The target is a helix-turn-helix transcriptional regulator from Gordonibacter.

Target sequence: MPAKPGAESKRVDTPWRRTCRTIAELYKLSPRETEIFFLIAKGRNAEYVQQKLVISMHTAKTHIANIYHKLGVHSSQEMLSLIETFREEDIKSHEQD

Starting minibinder: SSRRRNRRNYRRLRRLYRRLRRAVANRAPLSEVRRLLKEIFRVAGLVPWGDPEGQEIADEGDEAIDAGWNYYDRLLREALA

The predicted pose of the binder on its target:
Amino acid sequence: MPAKPGAESKRVDTPWRRTCRTIAELYKLSPRETEIFFLIAKGRNAEYVQQKLVISMHTAKTHIANIYHKLGVHSSQEMLSLIETFREEDIKSHEQD
Amino acid sequence: SSRRRNRRNYRRLRRLYRRLRRAVANRAPLSEVRRLLKEIFRVAGLVPWGDPEGQEIADEGDEAIDAGWNYYDRLLREALA
Repeated sequence: MPAKPGAESKRVDTPWRRTCRTIAELYKLSPRETEIFFLIAKGRNAEYVQQKLVISMHTAKTHIANIYHKLGVHSSQEMLSLIETFREEDIKSHEQD
Repeated sequence: SSRRRNRRNYRRLRRLYRRLRRAVANRAPLSEVRRLLKEIFRVAGLVPWGDPEGQEIADEGDEAIDAGWNYYDRLLREALA
């Protein structure tokens, strides 16, 4: 009895992922920083980034620090708040008609 | 003692993922979803993701977090409508 997992191919980014992409573009994150941003925006830490991307802990921490600097945030909590703000603004913009 | 602390944090994170999924299923208010997401971010920073249990939890967490954010967005849209 073969199991039929759900489709792994997303047709469109989720609203959260689209918001994170918008943030990455606005704050000029590099492609590598953008990839890492998607992970930490889900609550992952430097150790997860290290393992997932097969890089050193030092490199992972450096990228995360650079992302924080570019976003103007000082903690994962502030980063979460930034994402919430952009999500709200995005919804307002798309509801404007 | 660090092994014991790690197991406690794994359990906390799994419980938070379950609570988030239940909050979405039960149509919890926005404030509760925000609180759970914030706590998930905090506890996730304590987990040693390199361990096999950490890797197993990561897959479970991706789905719970995505569902939580999708529901969060729906609540925001309803509030603006």

Every structure and outcome here is a computed prediction, untested by experiment.

Binder Ile65 rests against target Lys42, and binder Leu76 against target Arg87, Glu88 and Ile91. Is Ile65Ser/Leu76Ala positive, negative, or null for affinity?

Negative, by prediction, so the starting design remains the template, the best so far and the base for each variant. No reliable binding pose emerges. Both mutations remove nonpolar surface from helix 3, and either could be responsible.

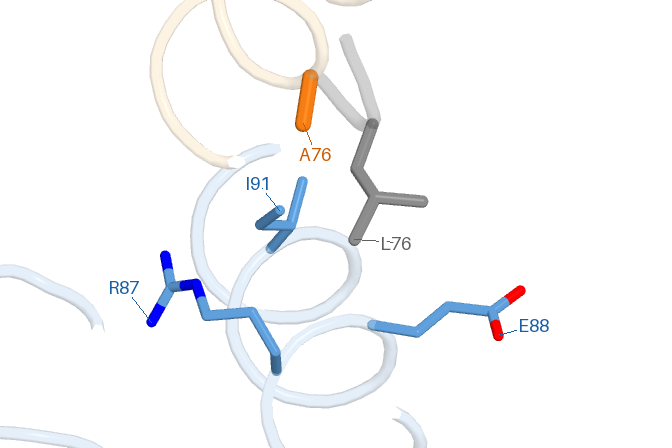
Leu76Ala, overlaid on the template's pose, with the old side chain gray, the new one orange, and target Arg87, Glu88 and Ile91 blue. Throughout, dashed lines are the polar contacts of just the one model drawn; the text follows the consensus of the predictions, so the two can differ.

Binder Ala58 touches target Tyr48 and hydrogen-bonds through its backbone to target Arg44, while binder Leu76 lies against target Ile91 and its neighbors. Does Ala58Leu/Leu76Phe confer improved recognition of the target?

No, predicted recognition worsens. The binder cannot be placed with confidence, so no contacts show which enlargement is at fault.

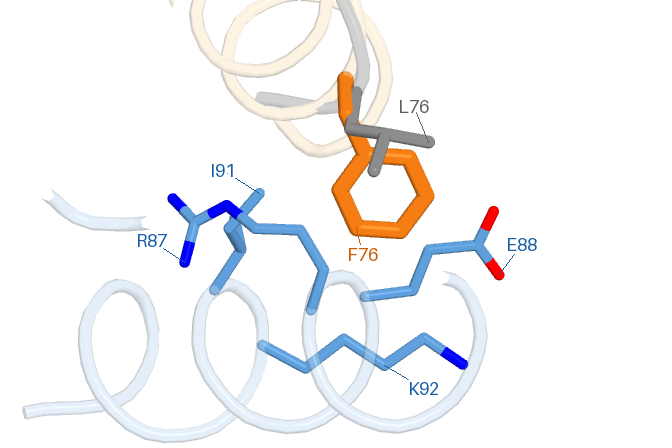
Leu76Phe beside target Arg87, Glu88, Ile91 and Lys92.

Trp49, in a binder loop, hydrogen-bonds to target Asn45 and Glu47 and leans on target Tyr48. After Trp49Val/Leu76Asp, how well does this binder bind?

Less well than before, the modelling suggests, and the pose is uncertain. Losing the large ring may hurt, as may placing an acid near target Glu88.

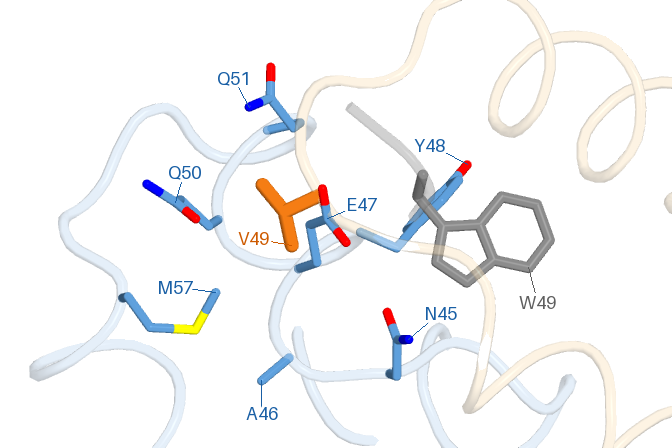
Trp49Val, overlaid on the template's pose, near target Asn45, Glu47 and Tyr48.

On binder helix 2, Arg34 forms a salt bridge with target Glu84, and Phe41 covers target Ala41, Lys42, Gly43 and Leu80. How would you rate Arg34Lys/Phe41Pro for affinity: positive, negative, or null?

The prediction is negative, with no dependable pose. Proline removes the ring and tends to break helices, making it the likelier cause, though it is not tested alone.

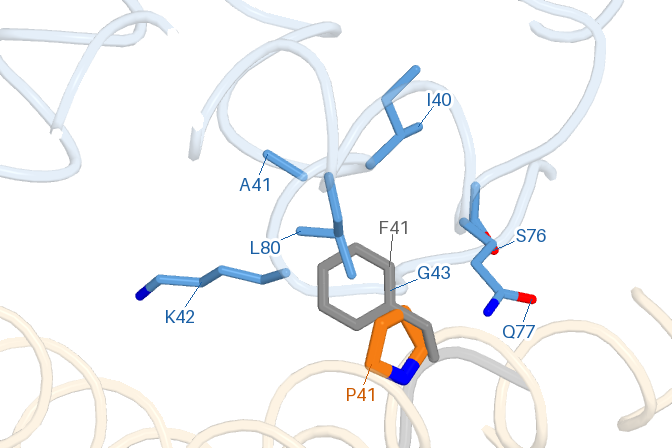
Phe41Pro among target Ala41, Lys42, Gly43 and Leu80.

Does Arg34Glu, which changes only the binder's salt-bridge partner for target Glu84, improve recognition?

No, modelled recognition worsens, and the binder's placement is unclear. An attraction to Glu84 has probably become a repulsion between two acids.

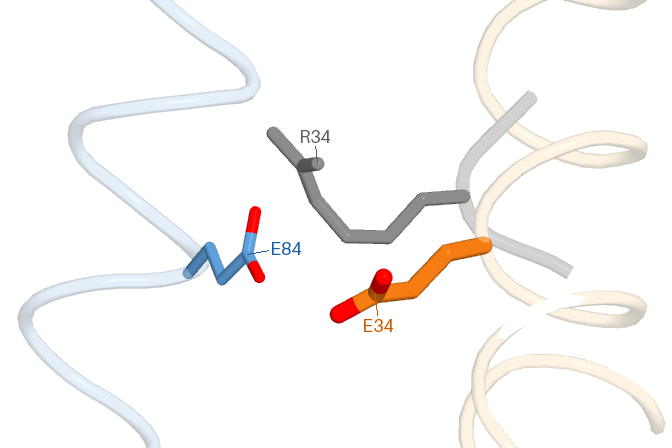
Arg34Glu opposite target Glu84.

The backbone of binder Ala44 hydrogen-bonds to target Asn45, and binder Leu76 still meets target Arg87, Glu88 and Ile91. After Ala44Gly/Leu76Val, how well does the binder bind?

About as well as before, by prediction, so the template stays. Gly44 only grazes the target, while Val76 keeps Glu88 and Ile91. New packing by binder Trp69 on target Ile83 and Arg87 may offset the losses.

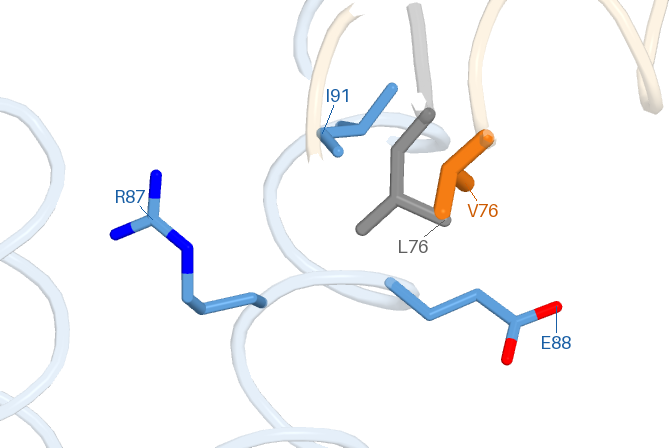
Leu76Val beside target Arg87, Glu88 and Ile91.

Binder Lys38 lies along target Gln77 and Leu80, its backbone hydrogen-bonded to Gln77. Is Lys38Arg positive, negative, or null for affinity?

Positive, as computed, and this variant becomes the template. Arg38 adds hydrogen bonds to target Gln77 and Ser81 and a salt bridge with target Glu84. Its broad guanidinium group probably serves more polar partners than lysine's single amine can.

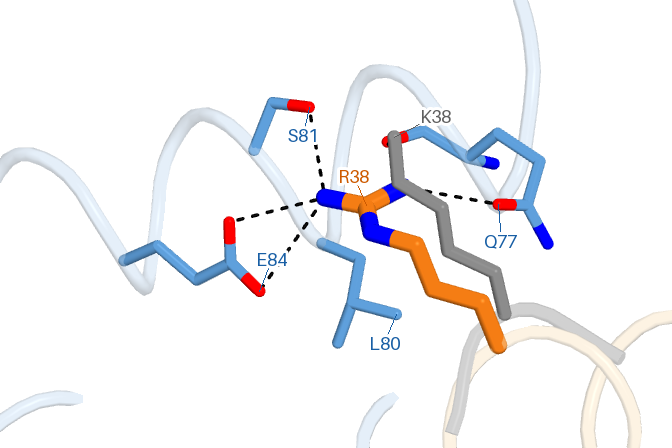
Lys38Arg with target Gln77, Leu80, Ser81 and Glu84.

In this template, binder Leu76 touches target Glu88 and Ile91. Does Leu76Phe alone confer improved recognition?

Yes, predicted recognition improves, and the mutation is kept. The ring retains both contacts and reaches target Lys92, plausibly covering more of that helix. This points to Ala58Leu as the earlier pair's problem, although the template has since changed.

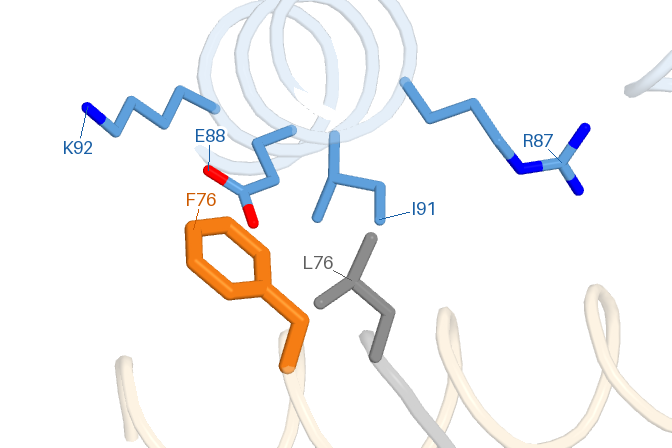
Leu76Phe facing target Arg87, Glu88, Ile91 and Lys92.

Binder Trp69 contacts target Trp16, Leu80, Ile83, Glu84 and Arg87. After Trp69Ile, how well does the binder bind?

It is expected to bind far less well. Ile69 touches only Trp16, suggesting that hydrophobicity is not enough without the indole ring's breadth.

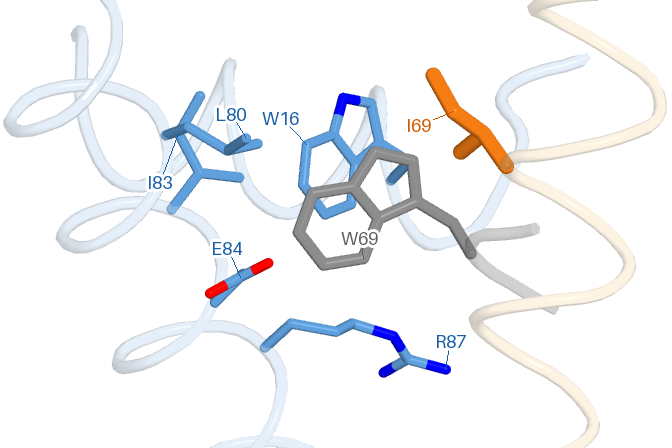
Trp69Ile among target Trp16, Leu80, Ile83, Glu84 and Arg87.

Binder Arg38 makes polar contacts with target Gln77, Ser81 and Glu84 and rests on target Leu80. Would you rate Arg38Trp positive, negative, or null for affinity?

Strongly negative, by prediction. Tryptophan touches the same four residues but makes neither the hydrogen bonds nor the salt bridge, so it may cover polar groups without satisfying them.

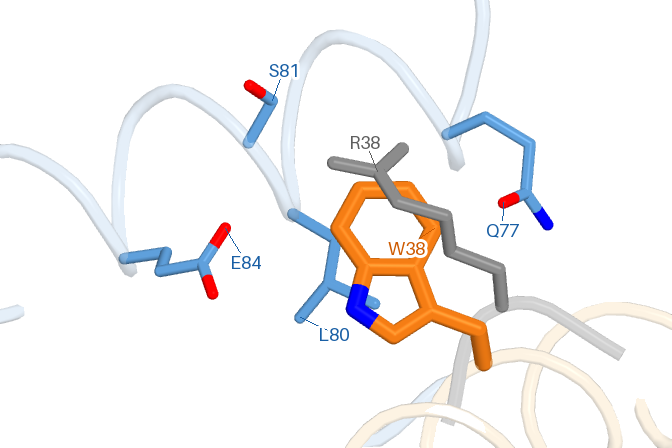
Arg38Trp with target Gln77, Leu80, Ser81 and Glu84.

Binder Leu37 just brushes target Leu80. Does Leu37Arg improve recognition?

No; computed recognition is essentially unaffected, and the template stands. Arg37 settles against Leu80 and pairs with target Glu84, but binder Arg34 loses its own bridge to that acid. One salt bridge seems simply to replace another.

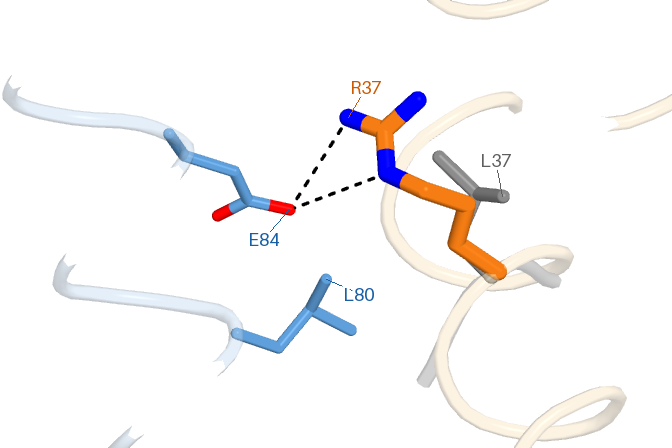
Leu37Arg near target Leu80 and Glu84.

Binder Tyr72 hydrogen-bonds to target Glu88, while binder Arg38 engages target Gln77, Leu80, Ser81 and Glu84. After Arg38Lys/Tyr72His, how well does the binder bind?

Better than before, the modelling suggests, and both mutations enter the template. Lys38 gives up Ser81 and Glu84, while His72 keeps the hydrogen bond and fits against Glu84 and Glu88. Since arginine was preferred earlier, the smaller ring may explain the gain, but no variant isolates it.

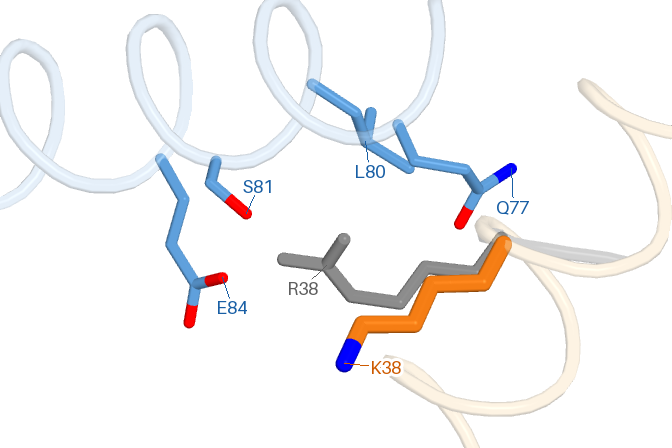
Arg38Lys with target Gln77, Leu80, Ser81 and Glu84.

Binder Trp69 now sits against target Leu80, Ile83, Glu84 and Arg87. Is Trp69Gln positive, negative, or null for affinity?

The prediction is strongly negative. Gln69 reaches only target Trp16. A slim polar side chain presumably leaves the nonpolar Leu80 and Ile83 poorly covered.

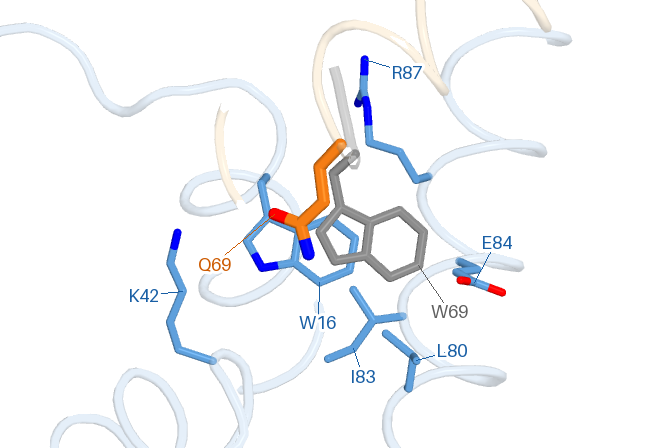
Trp69Gln among target Trp16, Leu80, Ile83, Glu84 and Arg87.

Binder Lys38 contacts target Gln77 and Leu80, binder Arg42 skims Gln77, and binder Ala44 meets target Gly43. Does Lys38Tyr/Arg42Gln/Ala44Asn confer improved recognition?

No, predicted recognition worsens sharply, even though Tyr38 and Asn44 gain hydrogen bonds to the target backbone at Ser81 and Lys42, respectively. Gln42 stays marginal. The contacts do not explain the drop, though it echoes the earlier aromatic at binder position 38.

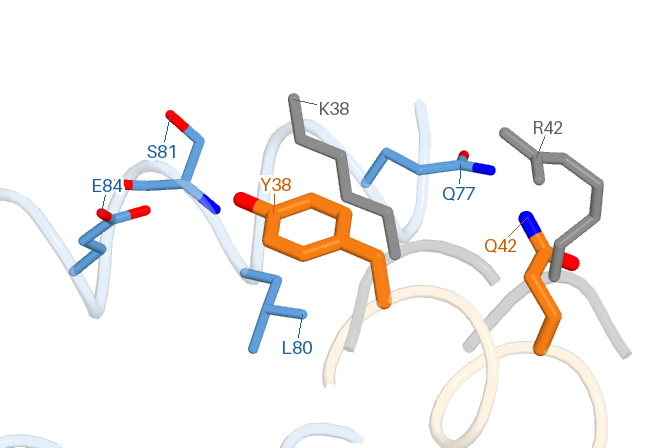
Lys38Tyr/Arg42Gln near target Gln77, Leu80, Ser81 and Glu84.

Binder Phe76 lies across target Glu88, Ile91 and Lys92. After Phe76Ile, how well does the binder bind?

Far less well, as modelled. Ile76 misses Lys92, and binder His72 loses its hold on Glu88. The ring probably provides reach and may also steady its neighbor.

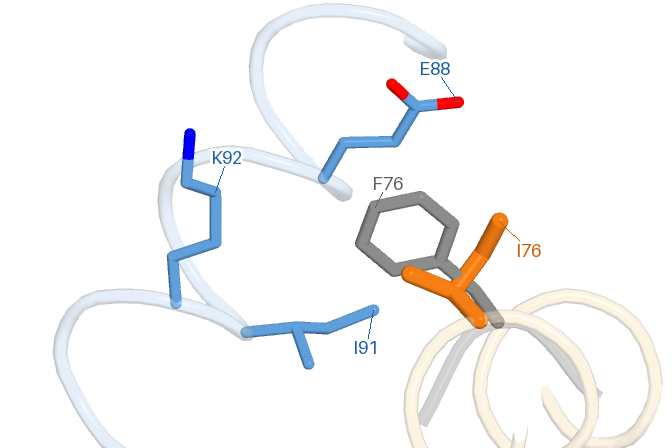
Phe76Ile beside target Glu88, Ile91 and Lys92.

Binder Arg34 bridges to target Glu84 and Glu88. Binder Leu37 hardly reaches target Leu80, and binder Pro48 only skirts target Asn45, Glu47 and Tyr48. Is Arg34Lys/Leu37Phe/Pro48Tyr positive, negative, or null for affinity?

Positive, by prediction, and all three are carried forward. Lys34 keeps the Glu88 bridge, Phe37 presses on Leu80, and the binder's new Tyr48 rests on Glu47. The backbones of binder Trp49 and Gly50 gain hydrogen bonds to Glu47, and binder Gln55 gains one to target Tyr48. The two rings may fill loosely packed spots, though individual contributions are unresolved.

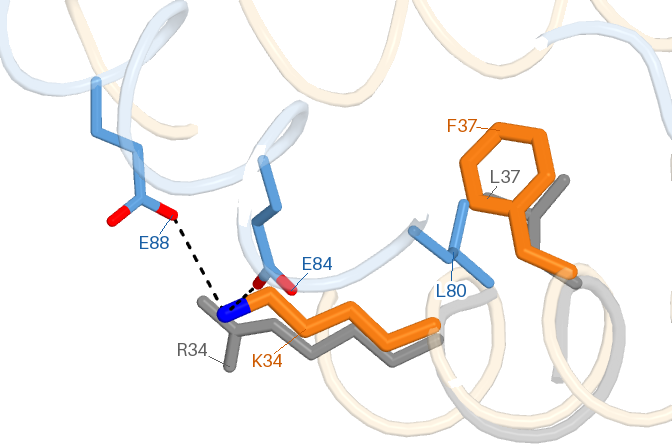
Arg34Lys/Leu37Phe with target Leu80, Glu84 and Glu88.

Binder Lys34 touches target Glu84 and pairs with target Glu88. Does Lys34Arg improve recognition?

No; predicted recognition is about the same, so lysine stays. Arginine bridges both acids, while binder Asp66 loses its bridge to target Lys42. Either positive residue seems to serve, suggesting that the preceding gain comes from Leu37Phe, Pro48Tyr or both.

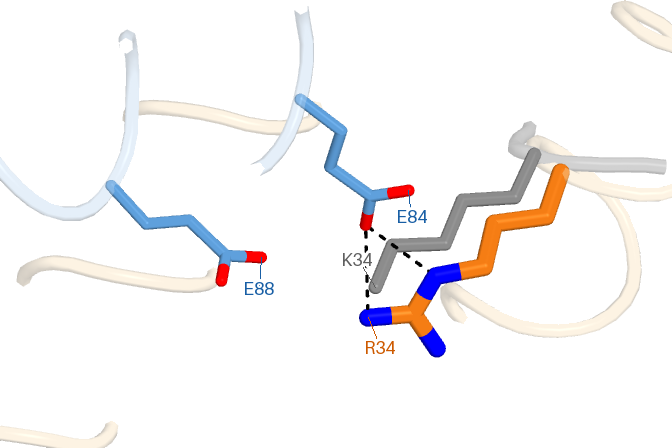
Lys34Arg opposite target Glu84 and Glu88.

Binder Trp69 spans target Trp16, Leu80, Ile83, Glu84 and Arg87. After Trp69Glu, how well does the binder bind?

It is expected to bind much less well. Glu69 keeps Trp16 and forms a salt bridge with Arg87, which apparently cannot repay the lost packing.

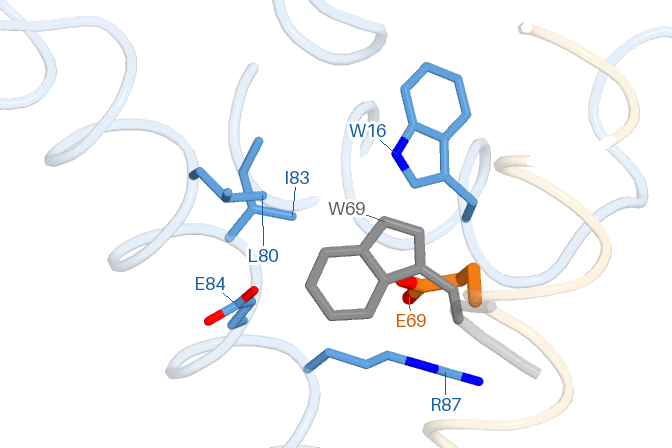
Trp69Glu among target Trp16, Leu80, Ile83, Glu84 and Arg87.

The best design overall carries Arg34Lys/Leu37Phe/Pro48Tyr/Tyr72His/Leu76Phe and is predicted to bind far better than the start, with a confidently modelled interface.

Its sequence: SSRRRNRRNYRRLRRLYRRLRRAVANRAPLSEVKRLFKEIFRVAGLVYWGDPEGQEIADEGDEAIDAGWNYHDRLFREALA

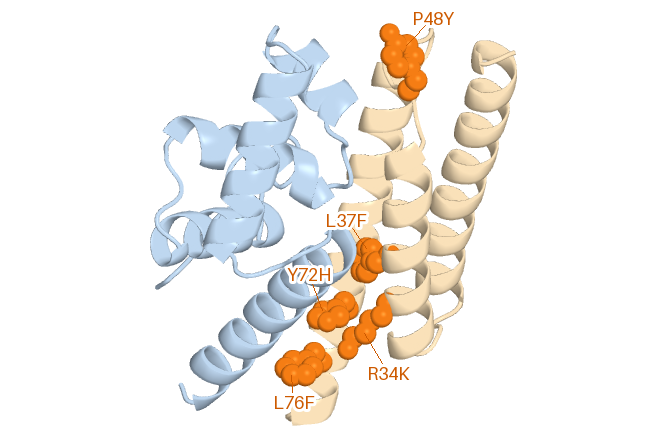
The final complex, with the target pale blue, the binder pale orange, and side chains that differ from the start as orange spheres.

Against this target, the predictions favor broad aromatic side chains on binder helix 3: Trp69 over target Trp16, Leu80, Ile83, Glu84 and Arg87, and Phe76 over target Glu88, Ile91 and Lys92, probably helped by His72 between them. On helix 2, they favor lysine or arginine at position 34, facing target Glu84 and Glu88, and at position 38, beside target Gln77. Rings at binder positions 37 and 48 are supported jointly. The modelled interface also rests on binder Phe41, on loop backbone hydrogen bonds to target Asn45 and Glu47, and on binder Asp62 and Asp66, never varied, facing target Lys42 and Arg44.

In the binder, the predictions argue against smaller residues at 69, isoleucine in place of Phe76, an acid at 34 and aromatics at 38. Less certainly, since these come only in pairs, they disfavor proline at 41 and leucine at 58.